Editing an antibody Fv against a DUF2129 domain-containing protein

The starting design was an antibody Fv modelled against a DUF2129 domain-containing protein from Bacillota. None of these binders was made or assayed, and all structures and binding effects are predictions.

Target: MDQRRIQVIVYTRKSSVQQKLSQFGHVVYVSKKMNYVCLYINEKQKDSIISKIKNLHGIQKIELGPEVLEAIK

Starting design: VH: QVQLQQSGAELVKPGASVKLSCKASGYTFTDDIMYWVKQRPGQGLEWIGEISPRYEYANFNEKFKSKATLTVDKSSSTAYMQLSSLTSEDSAVYYCTRYDEEAYWGQGTLVTVSA VL: DIQMTQSPASLSVSVGETVTITCRASENIEDELAWYQQKQGKSPQLLVYAASKLADGVPSRFSGSGSGTQYSLKINSLQSEDFGSYYCQHLFLIPGTFGGGTKLEIK

Co-folded model of the target and the binder:
């Protein structure tokens, strides 16, 4: 299994979308104040996952963070 | 109270462009996605596209990608939709509406394309 | 694009009856379904979001149900003010497509 992870920040106010994002990776933080979800996804699946998230209704912005070589707790 | 006030009816010729406005009040304009819907007279509803006013990022129904342009003016809390290369198929009422959990709809703008 | 098939296209019923309108999605929309009421000459008004959650101010005689690809709007004890057109819309993927509508006429 690929150990590389990448941080993804998904800006959405839609609570049902926030709940669904755990399907794509490991959710580490949900900001109610700033309306975003921070999750780590497998880098090998990055393009596929980002494409699926972008196609969800209610996505205001997606930001990509740096790659991480090992799993984040 | 939340309001979405849309611009007045338009009578335009084929091939022209029109720019419709939707002024938001009663909430923080940059918090919610604004989206646009087309309703032809006596027919159903079509989703055109959406824009995040905070990030000014727009997404479109592929059917409307070359027809519609979405912009915002944050200082006036106003969203705009420009429709280009108008044909009779563009004659419709156009609504702006915001995020579905607290959905509020504008009153609609009638666009009539006539030679 | 996800297609929404709404039925019936029209319905004529008496005050006090119970009405059920259905929408079928061409693929799973994960409960991201809204119901709207549109009265003649007016903008649509939200009734139900997330398949089953009643919007603020909507009477409890309205209820939404369903999951996956099959969804319903139910109106118990129909009132004279309930006539008009009803639309479903999925809000799962872009584009968020609408059902064809149901015209509800009161006898």
């Amino acid at each position: 299994m690929d150990q590389r992870r990448i941080q993804v920040i998904v800006y959405t106010r839609k609570s049902s979308v926030q709940q669904k994002l755990s399907q794509f990776g490991h959710v580490v933080y949900v900001s109610k104040k700033m309306n975003y979800v921070c999750l780590y996804i497998n880098e090998k699946q990055k393009d596929s996952i980002i494409s699926k998230i972008k196609n969800l209704h209610g996505i205001q912005k997606i930001e990509l963070g740096p790659e991480v070589l090992e799993a984040i707790k | 109270q939340v309001q979405l006030q849309q611009s007045g009816a338009e009578l335009v010729k084929p091939g022209a462009s029109v720019k419709l406005s939707c002024k938001a009040s009663g909430y923080t304009f940059t918090d919610d996605i604004m989206y646009w819907v087309k309703q032809r007279p006596g027919q159903g509803l079509e989703w055109i596209g959406e824009i995040s006013p905070r990030y000014e990022y727009a997404n479109f129904n592929e059917k409307f990608k070359s027809k519609a342009t979405l912009t915002v003016d944050k200082s006036s809390s106003t969203a705009y939709m420009q429709l280009s290369s108008l044909t009779s198929e563009d004659s419709a009422v156009y609504y702006c509406t915001r995020y579905d959990e607290e959905a509020y709809w504008g009153q609609g703008t009638l666009v009539t394309v006539s030679a | 694009d996800i297609q929404m098939t709404q039925s019936p296209a029209s319905l004529s019923v008496s005050v006090g009856e119970t009405v059920t309108i259905t929408c079928r999605a061409s693929e799973n929309i994960e409960d991201e379904l809204a119901w709207y009421q549109q009265k003649q000459g007016k903008s649509p008004q939200l009734l139900v979001y997330a398949a089953s959650k009643l919007a603020d101010g909507v009477p409890s005689r309205f209820s939404g149900s369903g999951s996956g690809t099959q969804y319903s709007l139910k109106i118990n004890s129909l009132q004279s003010e309930d006539f008009g057109s009803y639309y479903c819309q999925h809000l799962f993927l872009i584009p968020g497509t609408f059902g064809g509508g149901t015209k509800l006429e009161i006898k």

Binder residues are marked HC (heavy chain) or LC (light chain) and numbered sequentially along each chain; unmarked residues are the target's.

The heavy chain lay against the target's strands, with HC Tyr55 on Tyr11, Gln60 and Lys61. Acidic residues met a basic patch, HC Asp32 pairing with Arg13 and LC Glu32 with Lys14 and Lys20. In CDR-L3, LC Phe92 and LC Ile94 made backbone hydrogen bonds to His57 and Asn55. This design was the first running best.

The first mutant changed HC glutamate 102 to serine, LC glutamate 32 to aspartate, LC leucine 93 to methionine and LC glycine 96 to glutamate. Predicted binding was weaker. LC Asp32, in CDR-L1, hydrogen-bonded to Ser15 in place of the glutamate's links to Lys14, Ser16 and Lys20, and LC Met93 gave up the packing on Asn55 and Leu56. LC Glu96 gained a salt bridge to Lys14, apparently too little compensation. HC 102 stayed out of contact.

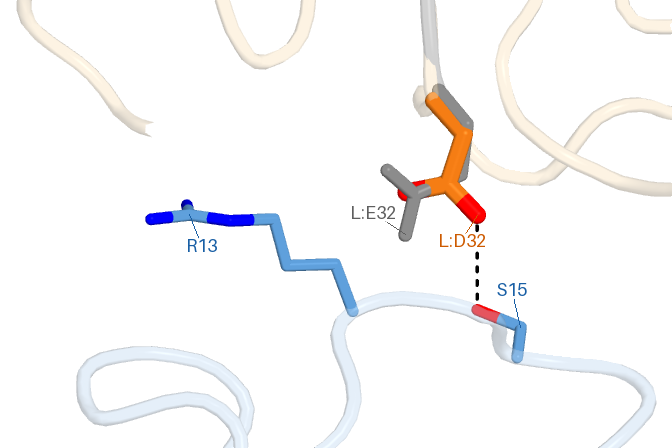
LC glutamate 32 to aspartate near Arg13 and Ser15, with the old binder overlaid on the new pose (old side chain gray, new orange, target residues blue). Throughout, dashed lines are the polar contacts of just the one model drawn; a bond that most other predictions lack is treated as absent in the text.

HC tyrosine 55 to lysine, together with LC leucine 93 to glycine, was predicted to weaken binding greatly. The model could not place this mutant reliably, so its contacts could not be read. The edits removed a CDR-H2 ring that had covered Tyr11, Gln60 and Lys61 and a CDR-L3 side chain that had rested on Asn55 and Leu56. Either loss may have mattered.

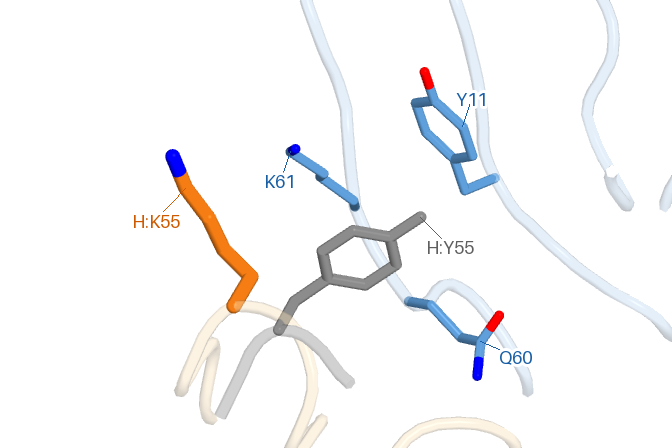
HC tyrosine 55 to lysine, with Tyr11, Gln60 and Lys61.

The next mutant combined HC aspartate 31 to asparagine, HC tyrosine 55 to leucine, HC asparagine 59 to tyrosine and LC leucine 91 to glutamine. Predicted binding was much weaker. HC Leu55 reached only Lys61, and HC Ser52 came off Gln60. HC Asn31 and LC Gln91 kept their predecessors' contacts, while HC 59 remained marginal. The likeliest cause was that leucine could not span the strands as a broad ring did.

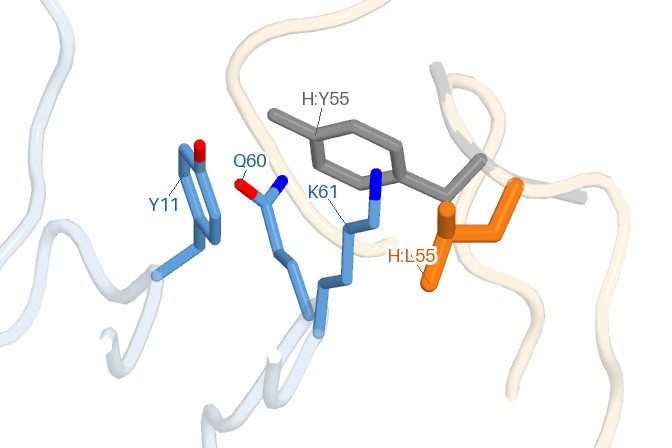
HC tyrosine 55 to leucine, with Tyr11, Gln60 and Lys61.

Changing HC aspartate 32 to asparagine and HC serine 52 to tyrosine gave weaker predicted binding. Neutral HC Asn32, in CDR-H1, lost the salt bridge and only grazed Arg13. HC Tyr52 added a hydrogen bond to Gln60, but its bulk may have crowded the interface: HC Tyr55 left Gln60, and LC Ile94 stopped packing on Asn55 and His57.

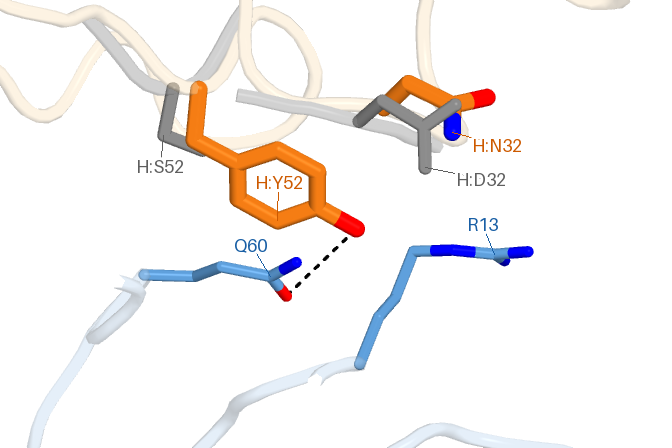
HC aspartate 32 to asparagine and serine 52 to tyrosine, with Arg13 and Gln60.

With LC leucine 91 to isoleucine and LC isoleucine 94 to valine, predicted binding was essentially unchanged. LC Ile91 added packing on Lys14, while the smaller LC Val94 lost its packing on Asn55 and His57. Their backbone hydrogen bonds survived, which may explain why these conservative swaps were tolerated. The starting design remained the running best.

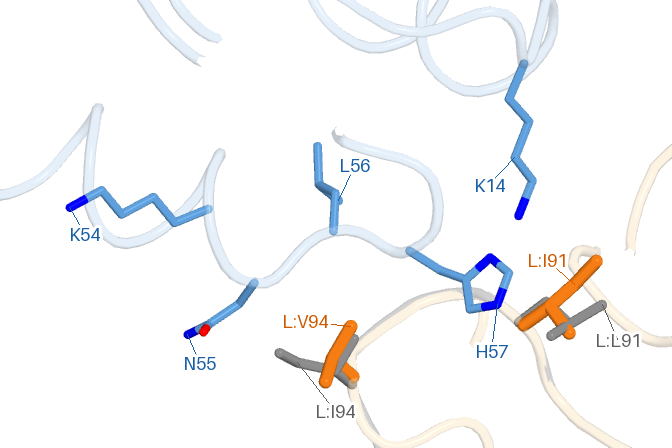
LC leucine 91 to isoleucine and isoleucine 94 to valine, with Lys14 and Lys54 through His57.

HC serine 52 to alanine and HC alanine 58 to threonine, both in CDR-H2, were predicted to strengthen binding. HC Ala52 sat against Gln60 as the serine had, and HC 58 had no lasting target contact before or after, so these contacts did not explain the gain. Both edits were carried forward. In the new running best, HC Tyr99 also hydrogen-bonded to Lys14 and touched His57, and LC Phe92 reached Leu56.

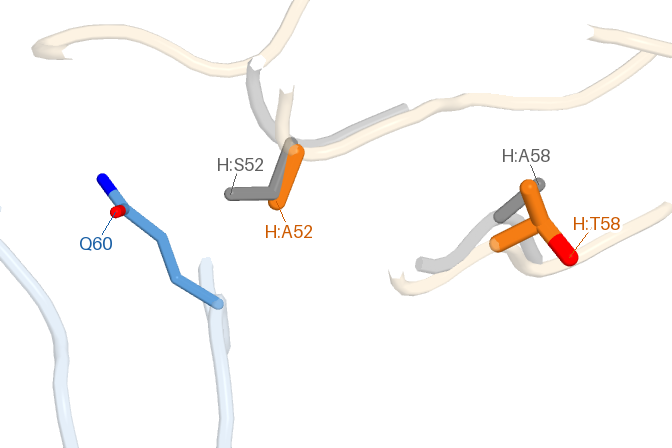
HC serine 52 to alanine and alanine 58 to threonine, with Gln60.

Next came HC tyrosine 99 to aspartate, LC glutamate 30 to tryptophan, LC leucine 91 to isoleucine and LC phenylalanine 92 to tryptophan. Predicted binding was weaker. HC Asp99, in CDR-H3, hydrogen-bonded to His57 but no longer met Lys14, and LC Ile91 lost the backbone bond to that lysine. LC Trp30 only brushed Lys20, whereas LC Trp92 preserved the phenylalanine's contacts. A looser hold on the lysines plausibly accounted for the result.

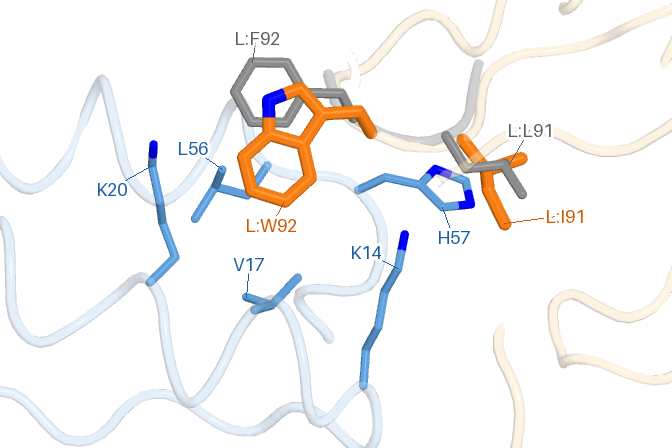
LC leucine 91 to isoleucine and phenylalanine 92 to tryptophan, with Lys14, Val17, Lys20, Leu56 and His57.

A heavy-chain mutant carried HC isoleucine 33 to leucine, alanine 52 to valine, tyrosine 57 to threonine and tyrosine 99 to arginine. Predicted binding stayed about level. HC Val52 still met Gln60, but HC Leu33 kept only Gly58, HC Thr57 drew back from Gln60, and HC Tyr55 left Tyr11. HC Arg99 traded the contacts with Lys14 and His57 for a position near the like-charged Arg13. LC Glu30 gained a backbone hydrogen bond to Lys20, but why so much loss was tolerated was unclear. These edits were not kept.

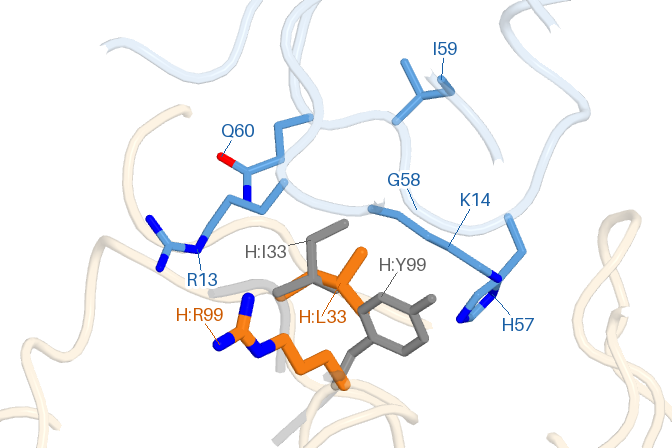
HC isoleucine 33 to leucine and tyrosine 99 to arginine, with Arg13, Lys14 and His57 through Gln60.

LC phenylalanine 92 to serine and LC isoleucine 94 to asparagine were predicted to weaken binding. The backbone bonds held, but LC Ser92 no longer covered Lys20 and Leu56, and HC Tyr99 lost its hydrogen bond to Lys14 and its packing on His57. New polar contacts, from LC Asn94 to His57 and LC Glu30 to Lys20, seemingly could not replace the lost packing.

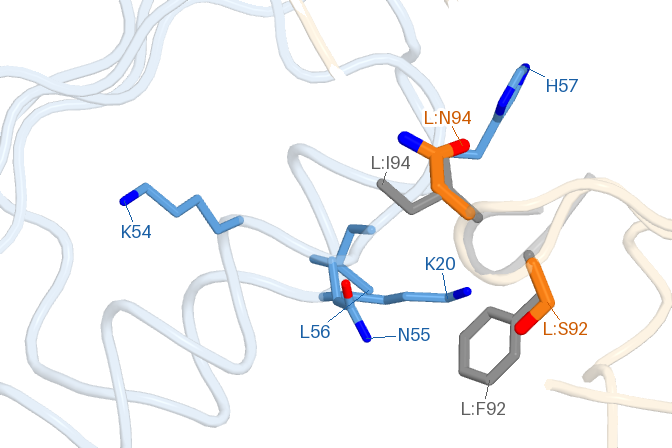
LC phenylalanine 92 to serine and isoleucine 94 to asparagine, with Lys20 and Lys54 through His57.

For HC tyrosine 55 to arginine with LC phenylalanine 92 to leucine, predicted binding was far weaker. HC Arg55 touched only Lys61, another positive residue, and LC Leu92 kept Lys20 but fell short of Leu56. Every replacement of HC Tyr55 had now accompanied a large predicted loss, suggesting that its ring mattered, although it was never edited alone.

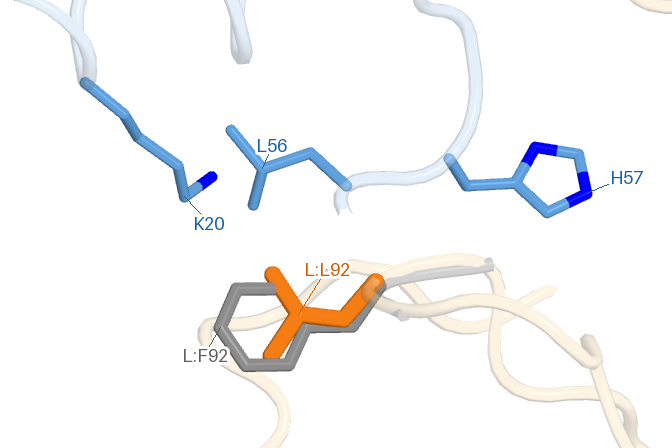
LC phenylalanine 92 to leucine, with Lys20, Leu56 and His57.

The following mutant changed LC phenylalanine 92 to methionine and LC isoleucine 94 to glycine, and was predicted to weaken binding sharply. LC Met92 only skimmed the target and lost the backbone bond to His57. LC Gly94 kept its bond to Asn55 and added one to His57, while HC Tyr99 lost its bond to Lys14. Two flexible residues may have left CDR-L3 less well shaped for the target's loop.

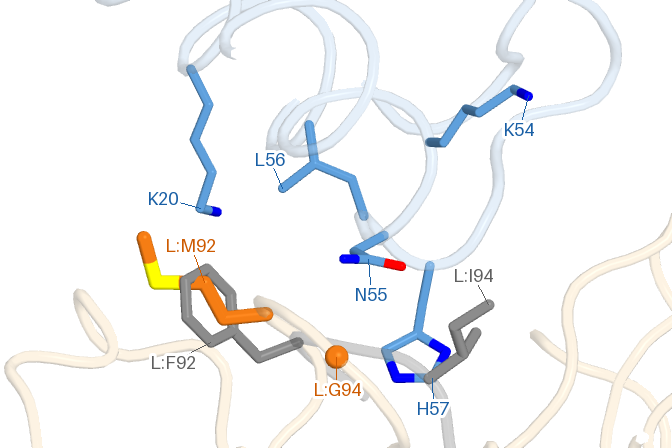
LC phenylalanine 92 to methionine and isoleucine 94 to glycine, with Lys20 and Lys54 through His57.

HC aspartate 31 to alanine, HC tyrosine 57 to leucine, LC glutamate 32 to aspartate and LC leucine 93 to phenylalanine together gave weaker predicted binding. HC Leu57 lay on Lys61 where the tyrosine had lain on Gln60, but the other edited positions kept their contacts. This time LC Asp32 retained the salt bridges to Lys14 and Lys20, so a simple lack of reach could not be blamed. The contacts offered no clear cause.

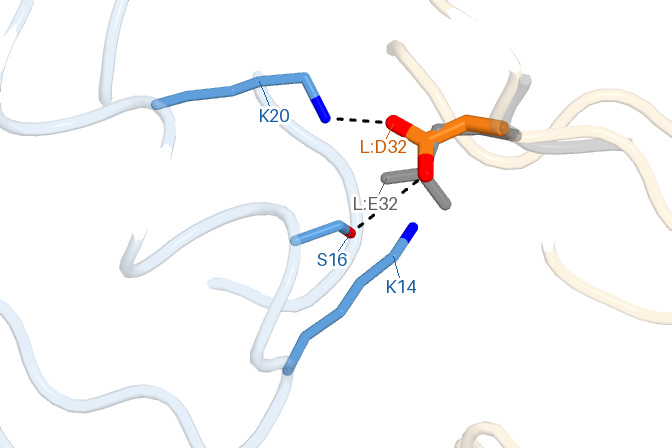
LC glutamate 32 to aspartate, with Lys14, Ser16 and Lys20.

Another mutant joined HC asparagine 59 to tryptophan with LC glutamate 32 to glycine, LC leucine 91 to phenylalanine and LC leucine 93 to isoleucine. Predicted binding was much weaker. Lacking a side chain, LC Gly32 let go of Lys14, Ser16 and Lys20. LC Phe91 and HC Tyr99 also lost their hydrogen bonds to Lys14. HC Trp59 gained packing on Ile59 and Gln60, and LC Ile93 exchanged Leu56 for a backbone bond to His57, but releasing Lys14 probably outweighed these additions.

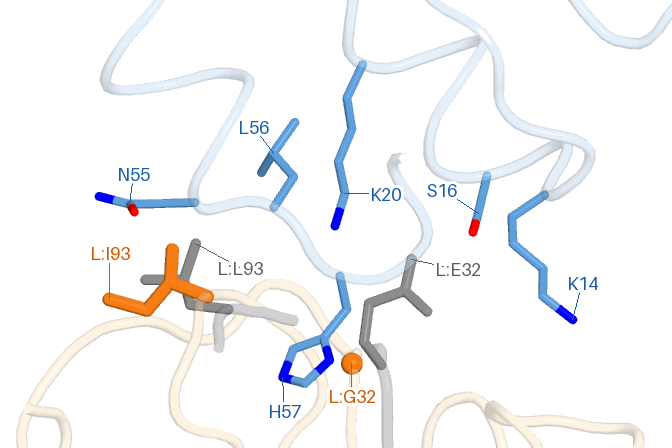
LC glutamate 32 to glycine and leucine 93 to isoleucine, with Lys14, Ser16, Lys20 and Asn55 through His57.

In CDR-H1, HC aspartate 32 to tyrosine and HC isoleucine 33 to threonine made predicted binding stronger. HC Tyr32 replaced the salt bridge with a hydrogen bond and packing against Arg13, a natural partner for an aromatic ring. HC Thr33 exchanged packing on Gly58 and Gln60 for a hydrogen bond to Gln60. HC Tyr35 gained His57 and HC Tyr57 spread onto Ile59 and Lys61, though HC Tyr99 left Lys14. Neither edit could be credited alone, and both entered the running best.

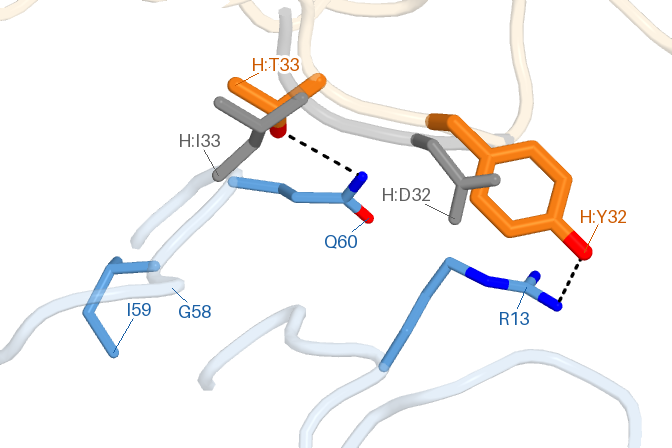
HC aspartate 32 to tyrosine and isoleucine 33 to threonine, with Arg13 and Gly58 through Gln60.

HC threonine 33 to leucine, HC tyrosine 57 to leucine, LC glutamate 32 to glutamine and LC leucine 91 to glutamine were predicted to strengthen binding, and all were carried forward. HC Leu33 restored packing on Gly58 and Gln60, while HC Leu57 kept only Lys61. LC Gln32 hydrogen-bonded to Lys14 and Ser16, suggesting that a charge was unnecessary there. LC Gln91 kept the leucine's contacts, and HC Tyr99 gained a hydrogen bond to His57. HC Leu57 and LC Gln91 had each appeared in mutants with weaker predicted binding, so their value may have depended on context.

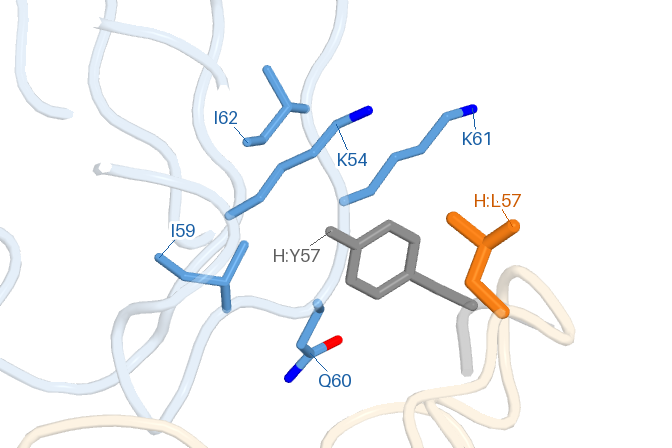
HC tyrosine 57 to leucine, with Lys54 and Ile59 through Ile62.

Changing HC aspartate 31 to tyrosine and LC glutamine 32 to tyrosine led to weaker predicted binding. HC Tyr31 kept the backbone bond to Gln60 and added packing on Arg13. LC Tyr32 lay against Lys14, Ser16 and Val17 and bonded to the Ser16 backbone, but lost the hydrogen bond to Lys14. That bond may have been worth more than the added surface.

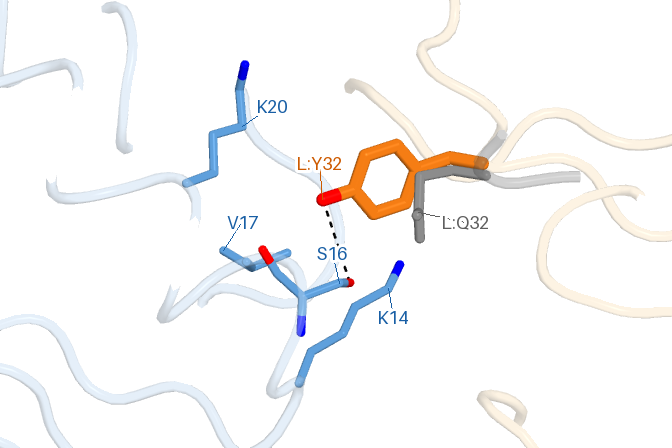
LC glutamine 32 to tyrosine, with Lys14, Ser16, Val17 and Lys20.

The best design overall differed from the start by HC Tyr32, Leu33, Ala52, Leu57 and Thr58, and LC Gln32 and Gln91. Its predicted binding was far stronger, and its interface was modelled with confidence.

Final design: VH: QVQLQQSGAELVKPGASVKLSCKASGYTFTDYLMYWVKQRPGQGLEWIGEIAPRYELTNFNEKFKSKATLTVDKSSSTAYMQLSSLTSEDSAVYYCTRYDEEAYWGQGTLVTVSA VL: DIQMTQSPASLSVSVGETVTITCRASENIEDQLAWYQQKQGKSPQLLVYAASKLADGVPSRFSGSGSGTQYSLKINSLQSEDFGSYYCQHQFLIPGTFGGGTKLEIK

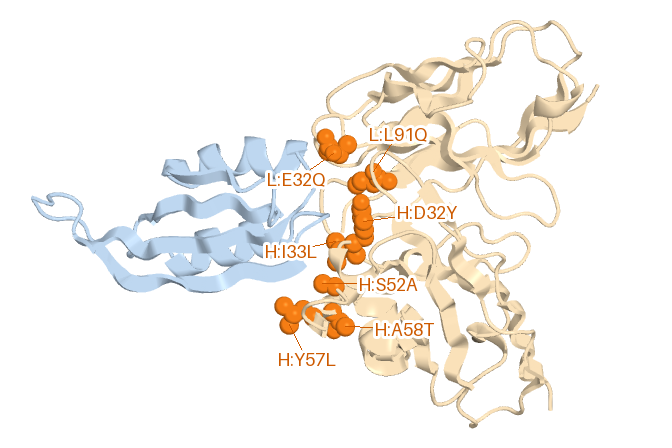
The final complex, with the target pale blue, the binder pale orange and side chains changed from the start as orange spheres.

Along the target's strands, the predictions favored tyrosine at HC 55 across Tyr11, Gln60 and Lys61, supported by a small residue at HC 52 and leucines at HC 33 and HC 57. At the basic patch they favored tyrosine at HC 32 against Arg13 and a polar side chain of glutamine's length at LC 32, bonding to Lys14 and Ser16. Around His57 they favored phenylalanine at LC 92, aliphatic residues at LC 93 and LC 94, and intact CDR-L3 backbone bonds to Lys14, Asn55 and His57.

Choices to avoid were non-aromatic residues at HC 55 or LC 92, glycine at LC 93 or LC 94, and aspartate, glycine or tyrosine at LC 32. Because every mutant combined edits, these preferences remained inferences. Although the site was basic, the predictions favored well-placed rings and neutral hydrogen bonds over added negative charge.